Interviewer: What is the target, and where does the binder sit?

Designer: It is a DUF4911 domain-containing protein from a Deltaproteobacteria bacterium. The binder, a nanobody, sits on a mostly helical surface bearing aromatic and charged side chains. Every structure and binding effect here is a computed prediction, not a measurement.

Interviewer: We number each chain sequentially, without an antibody scheme.

The target sequence is: MTKDPTSNKNHPPREIWVLCKVPREEIFYMRYNLEAYEGVGIPTTLPGREGLVKVITTEEQRKELEEILIAFADDISLEIIEWGAND

The starting nanobody is: QVQLVESGGGLVQAGGSLRLSCAASGYTSSIDLIGWFRQAPGKEREGVAAMSWNGDIKLYADSVKGRFTISRDKGKNTVYLQMDSLKPEDTATYYCAAYERRGRFSKAQHWGQGTQVTVSS

Modelled complex:
């Protein structure tokens, strides 16, 4: 499949996203800490719902972002829901 | 130990303005992020606006962008929330909160007792 990241050796980094569930009162602290890793992920809150945050990143930065999110999980009750890509 | 005291709440008509103040005292050198949260009856507490203690980063909820401004006097331990173009849906108890970094992502949270903002239609 041409959208499969594993087949994309020499193309520009493909944008991907991760959906996270975070208590509403922790979202600002999550956003604040992601600013320290400029370019690793851009958090976007989803309209009208309950601590869902989509973080936009690239295939190249997925591993670094995931490590950061796992480090958050113990402090801000962050749950990684799913990873995906825009087609 | 950080203590936070809010002031400036009150009753205001829709379209009006209020300025909230949060005086931080005690050991404030560890504050990393400070800001404002609000809670309306029957709703979860939500972030309104926050800023880094050094002033480099400011964050706003989408519902208040363009209407609310967070600021801080660097020579004082007071944080302000200027609220313009107020709407009835802004009615809530507004809390000041400070985040003290303890590790890379570990933190301690400090909360004020809150100040009431009521916006009449």

Each mutant is compared with the parent sequence, the best design so far. What does p.Leu33Arg in CDR1 do?

Designer: It is predicted to bind far worse. Binder Leu33 rests against target Tyr29 and Tyr32, whereas the mutant cannot be placed reliably. A long, charged side chain probably fits poorly against those rings.

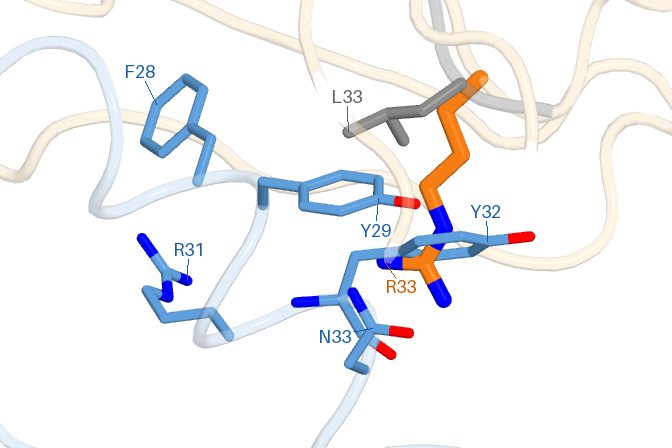
The p.Leu33Arg mutant laid onto the parent's pose, with the old side chain gray, the new one orange and target residues, including Tyr29 and Tyr32, blue. These views use one predicted model apiece and draw its polar contacts as dashes; a bond that most other predictions lack is treated as absent in the text.

Interviewer: What about p.Tyr99Trp with p.Gln109Leu, in CDR3?

Designer: This mutant is predicted to bind better and becomes the parent sequence. Trp99 gives up tyrosine's hydrogen bond to the target's Glu25 backbone, but its larger ring reaches target Phe28 as well as Tyr29. Gln109 only grazes target Glu26, and Leu109 has no consistent partner. Broader aromatic packing may help, though neither substitution can be credited alone.

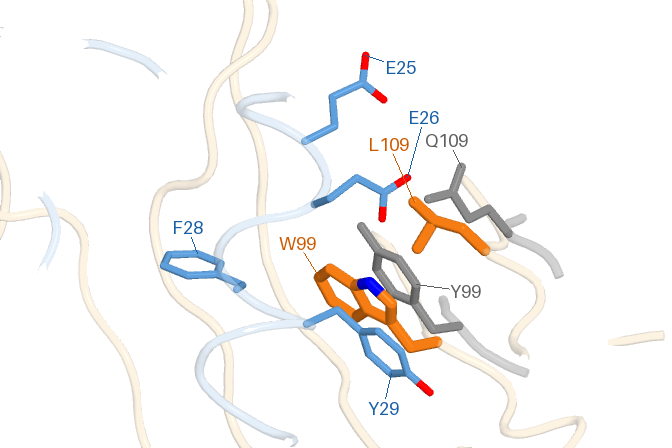
Substitutions p.Tyr99Trp and p.Gln109Leu with target Glu25, Glu26, Phe28 and Tyr29.

Interviewer: And p.Leu33Tyr?

Designer: Predicted binding is far worse. Leu33 now nestles against target Phe28, Tyr29 and Tyr32, and tyrosine leaves no trustworthy binding arrangement. Together with the arginine result, that suggests there is little room for anything larger or more polar than leucine.

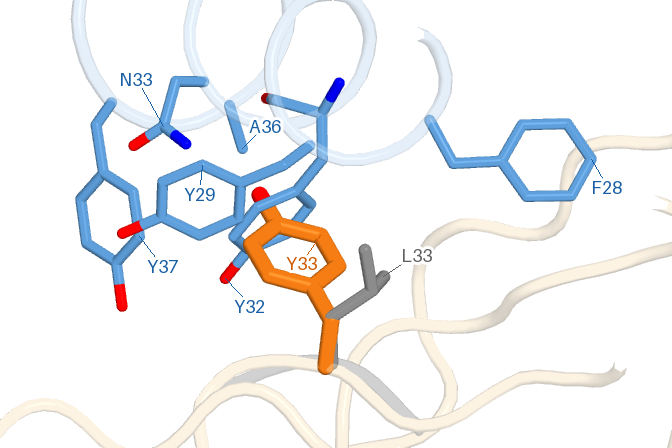
The p.Leu33Tyr mutant laid onto the parent's pose, beside target Phe28, Tyr29 and Tyr32.

Interviewer: How do p.Phe105Tyr and p.Lys107Arg fare together in CDR3?

Designer: The pair is predicted to bind worse. Tyr105 keeps phenylalanine's contacts with target Ala71 and Phe72 but loses Ile68. Arg107 retains lysine's salt bridges to target Glu26 and Asp75 and adds packing, while binder Trp99 leaves target Phe28. A hydroxyl may be unwelcome on that hydrophobic patch, but the bulkier arginine could also be responsible.

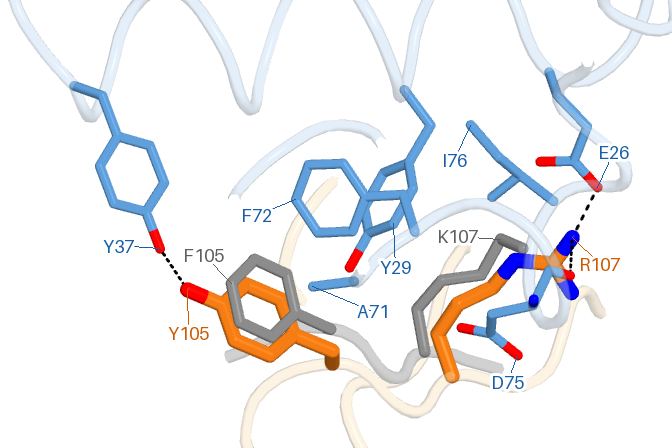
Substitutions p.Phe105Tyr and p.Lys107Arg with target Glu26, Ala71, Phe72 and Asp75.

Interviewer: What of p.Asp32Gly in CDR1 with p.Ile57Val in CDR2?

Designer: They are predicted to bind worse. Binder Asp32 leans on target Tyr32, where glycine offers a backbone hydrogen bond instead. Val57 stays on that tyrosine and trades target Ala36 for Glu35. Binder Arg101 also loses its hydrogen bonds to target Tyr29 and Asn33. Trimming both side chains may loosen the fit around the ring.

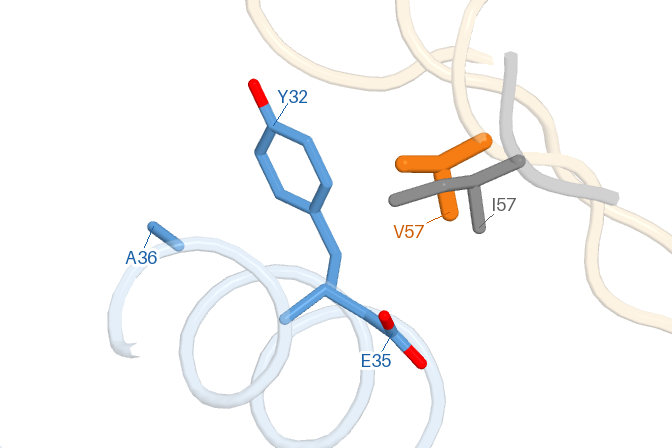
Substitution p.Ile57Val with target Tyr32, Glu35 and Ala36.

Interviewer: What happens with p.Leu109Asp?

Designer: It is predicted to bind far worse. Neither residue holds a steady contact, so direct interactions don't explain it. However, binder Lys107 loses its salt bridge to target Glu26, and binder Trp99 loses target Phe28. A charge near this acidic edge may unsettle the loop.

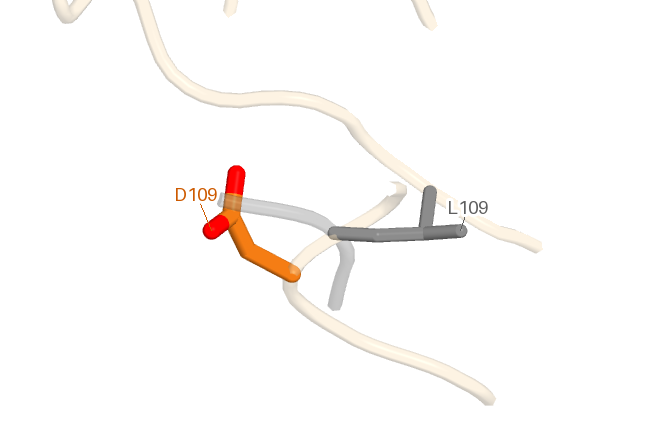
Substitution p.Leu109Asp, with no target residue close enough to draw.

Interviewer: And p.Glu100Gln, also in CDR3?

Designer: Predicted binding is about the same, so the parent sequence stays. Neither side chain engages the target consistently. Contacts shift elsewhere, but removing this charge seems to matter little.

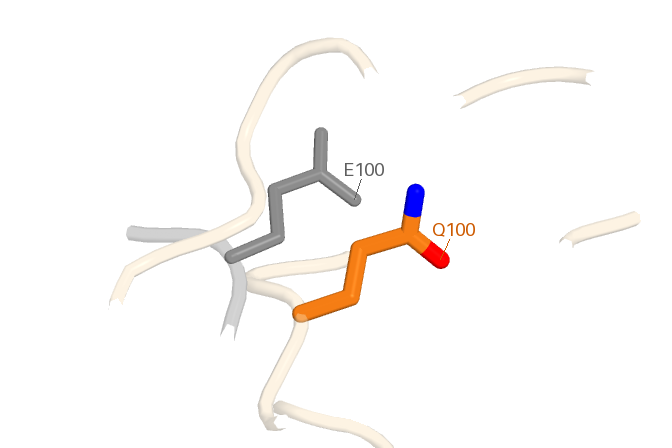
Substitution p.Glu100Gln, with no target residue near enough to show.

Interviewer: What about its neighbour, p.Arg101Tyr?

Designer: That is predicted to bind about as well, and is not kept. Arg101 hydrogen-bonds to target Tyr29 and Asn33, while tyrosine merely brushes target Tyr29 and Asp75. Those bonds may be dispensable, or offset by a new one between binder Trp99 and target Glu26.

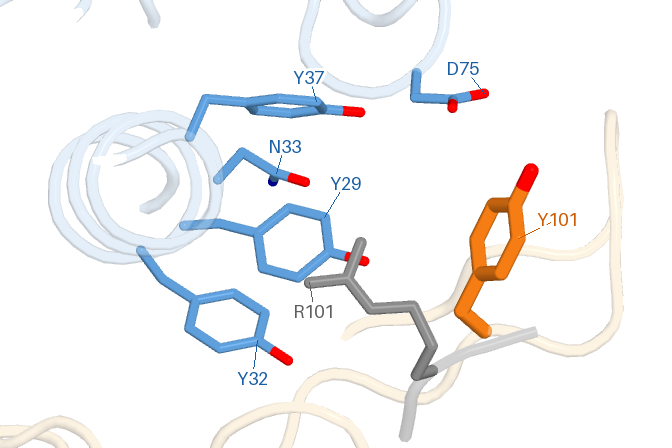
Substitution p.Arg101Tyr with target Tyr29, Asn33, Tyr37 and Asp75.

Interviewer: How does p.Ser52Leu in CDR2 do?

Designer: It is predicted to bind far worse. Little Ser52 lies against target Tyr32, and with leucine the complex has no dependable pose. The space is probably too tight for a large side chain.

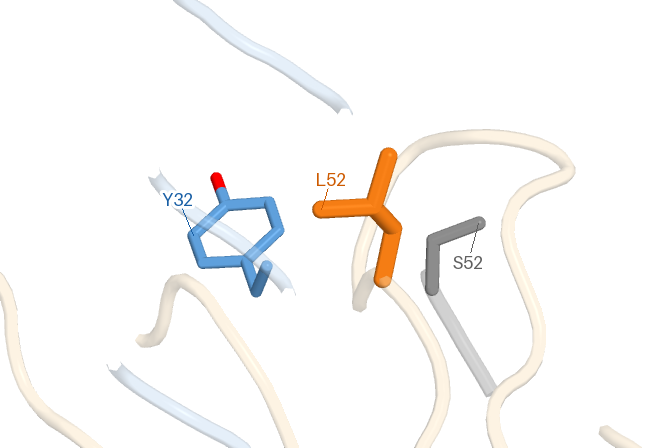
Substitution p.Ser52Leu beside target Tyr32.

Interviewer: And p.Lys107His?

Designer: Better binding is predicted, making this the parent sequence. Lysine's salt bridges to target Glu26 and Asp75 become hydrogen bonds, and histidine lies against target Tyr29 and Asp75. Binder Glu44 and Trp111 also gain contact with target Arg24 and Glu25, respectively. A compact polar group may suit this spot better than a long, flexible cation.

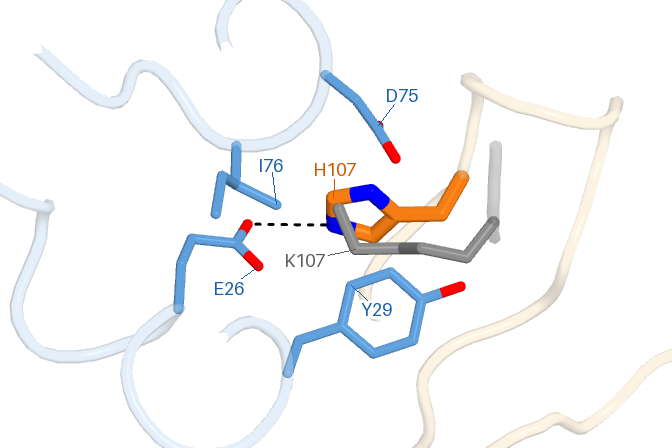
Substitution p.Lys107His with target Glu26, Tyr29 and Asp75.

Interviewer: What comes of p.Ser52Arg with p.Ile57Arg?

Designer: The mutant is predicted to bind far worse. Both positions still touch target Tyr32, and Arg57 turns packing against target Glu35 into a salt bridge. But binder Asp32 loses target Tyr29, and the backbone hydrogen bond from binder Tyr60 to target Arg31 disappears. Crowding is plausible, as with Leu52, though either arginine could cause it.

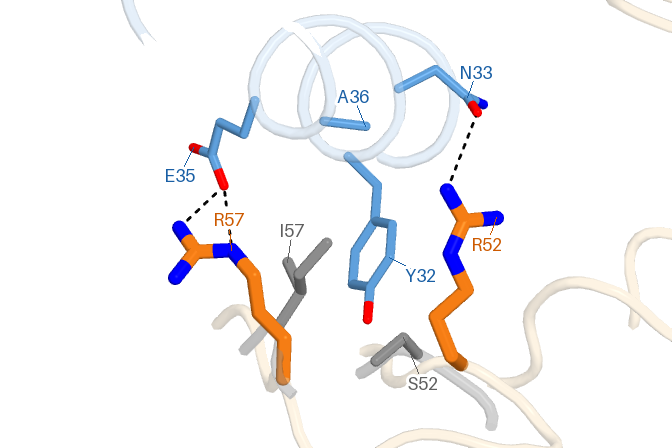
Substitutions p.Ser52Arg and p.Ile57Arg with target Tyr32 and Glu35.

Interviewer: What about p.Leu109Lys?

Designer: It is predicted to bind worse. Leucine here skims target Glu25 and Glu26, and lysine forms salt bridges with both. Meanwhile, binder Trp99 loses target Phe28, and binder Tyr60 loses its bond to target Arg31. Exposed salt bridges often barely repay the cost of shedding water, and neither charge tried here matches leucine.

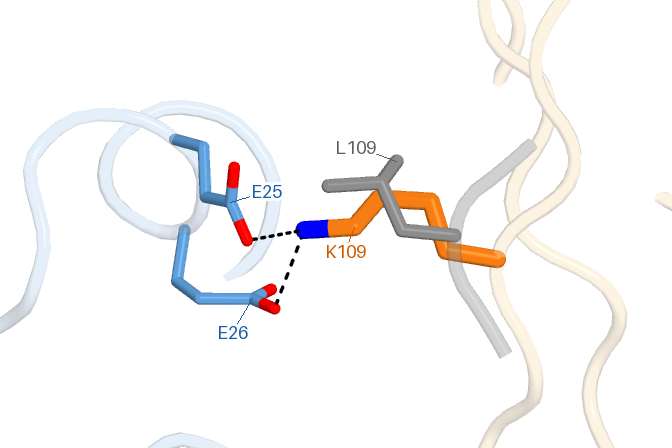
Substitution p.Leu109Lys with target Glu25 and Glu26.

Interviewer: And p.Ser106His with p.His107Ala, in CDR3?

Designer: Predicted binding gets worse. His106 sits against target Asp75, which serine hardly reaches in this parent. Ala107 keeps target Tyr29 but gives up the hydrogen bonds to target Glu26 and Asp75. Losing that polar side chain is a likely cost, though the pair doesn't isolate it.

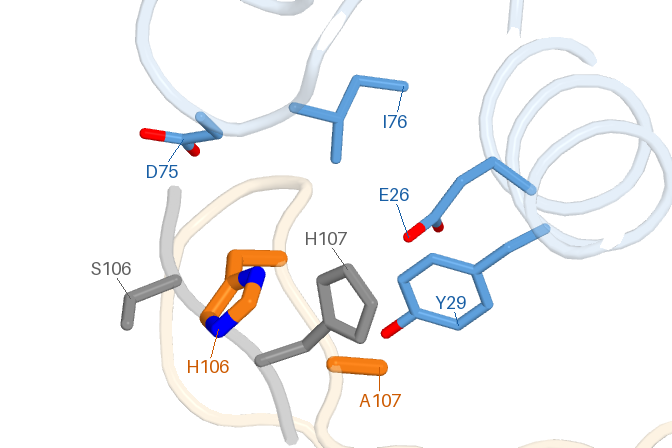
Substitutions p.Ser106His and p.His107Ala with target Glu26, Tyr29 and Asp75.

Interviewer: What does p.His107Asn do?

Designer: It is predicted to bind better and takes over as the parent sequence. Asparagine keeps the hydrogen bond to target Glu26 and the contact with Tyr29, while releasing Asp75. Binder Arg104 gains a salt bridge to target Glu67 and packing against Ala71, and binder Trp99 bonds to the target's Glu25 backbone. The smaller polar residue may let the whole loop settle.

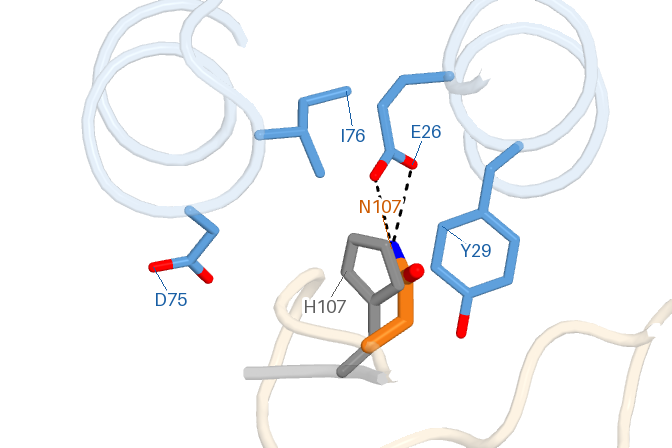
Substitution p.His107Asn with target Glu26, Tyr29 and Asp75.

Interviewer: How about the reversion p.Trp99Tyr?

Designer: Predicted binding is essentially unchanged, and tryptophan stays. Tyrosine loses target Phe28 but preserves the Tyr29 packing and the Glu25 backbone bond. Either ring serves, hinting that Leu109 contributed to the earlier paired gain, although the loop has changed since.

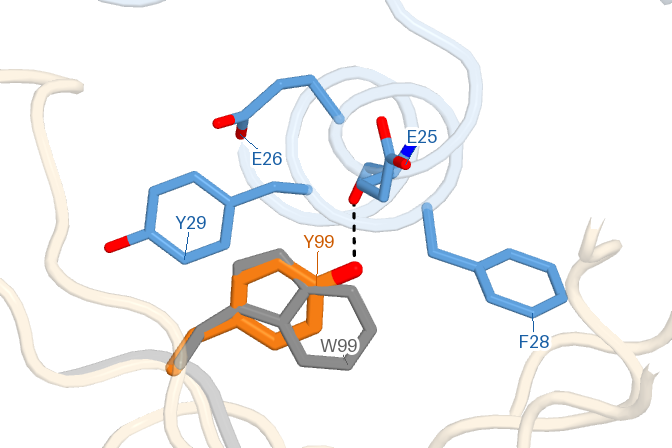
Substitution p.Trp99Tyr with target Glu25, Phe28 and Tyr29.

Interviewer: And p.Asn107Met?

Designer: Far worse binding is predicted. Methionine still meets target Tyr29 but cannot replace the hydrogen bond to Glu26. Binder Arg104 loses its salt bridge to target Glu67, and binder Ser106 its backbone bond to target Asp75. This supports a preference for a short, polar side chain.

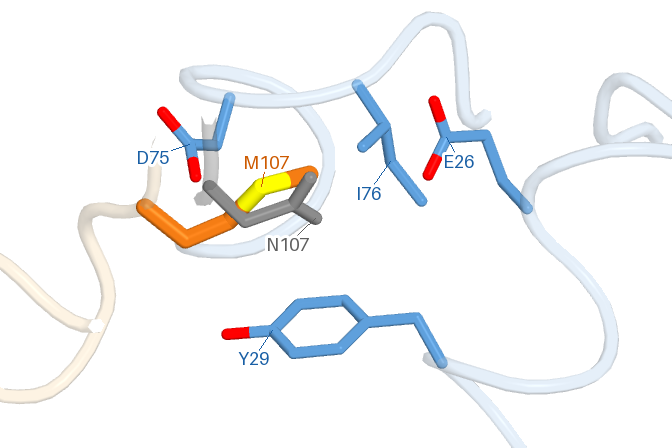
Substitution p.Asn107Met, with the parent laid onto the mutant's pose, beside target Glu26, Tyr29 and Asp75.

Interviewer: What about p.Phe105Trp with p.Ser106Lys?

Designer: That mutant is predicted to bind far worse. Trp105 covers much the same patch as phenylalanine but loses target Asp75. Lys106 touches that aspartate without serine's hydrogen bonds, and binder Arg104 lets go of target Glu67 and Ala71. Extra bulk at either position may displace the loop.

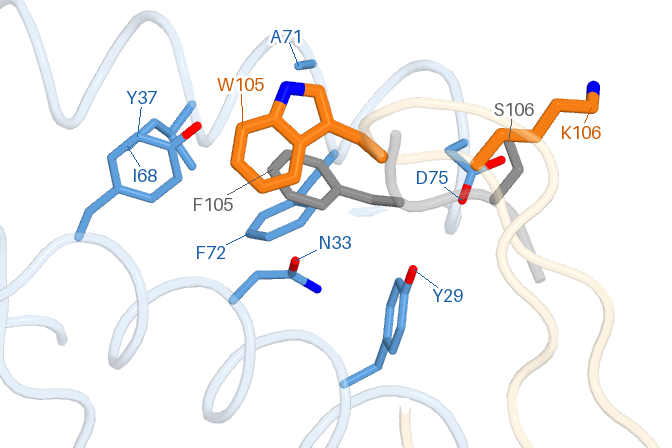
Substitutions p.Phe105Trp and p.Ser106Lys with target Tyr37, Ile68, Phe72 and Asp75.

Interviewer: Which design comes out best?

Designer: The one carrying p.Tyr99Trp, p.Lys107Asn and p.Gln109Leu. It is predicted to bind far better than the start, with a confidently modelled interface.

Its sequence is: QVQLVESGGGLVQAGGSLRLSCAASGYTSSIDLIGWFRQAPGKEREGVAAMSWNGDIKLYADSVKGRFTISRDKGKNTVYLQMDSLKPEDTATYYCAAWERRGRFSNALHWGQGTQVTVSS

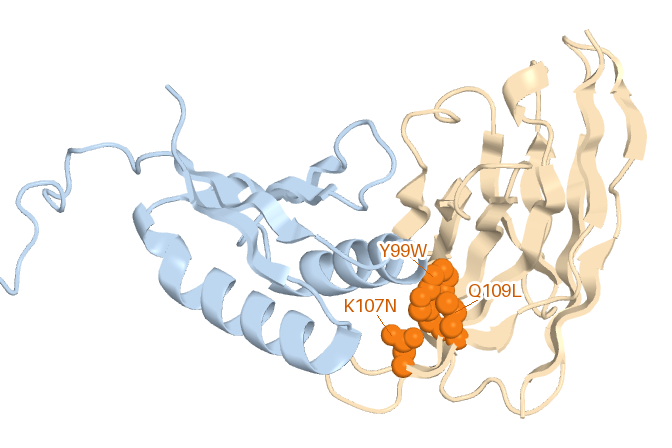
The whole final complex, with the target pale blue, the binder pale orange and side chains that differ from the start as orange spheres.

Interviewer: So what does this target want from a binder?

Designer: The predictions favor a close fit around target Phe28, Tyr29 and Tyr32. On the binder, that means leucine at 33, a small residue at 52 and tryptophan or tyrosine at 99, supported by aliphatic Ile57 and Leu59. Binder Phe105 covers the hydrophobic patch of target Ile68, Ala71 and Phe72, flanked by Arg104 reaching target Glu67 and Ser106 bonding to target Asp75.

At binder position 107, they favor a compact hydrogen-bonding partner for target Glu26, with asparagine the best tried. At 109 they favor leucine over either charge, while 100 and 101 appear more tolerant. They disfavor extra bulk at 33 or 52, enlarging 105 and 106 together, a long nonpolar side chain at 107, and salt bridges gained at the expense of the surrounding fit.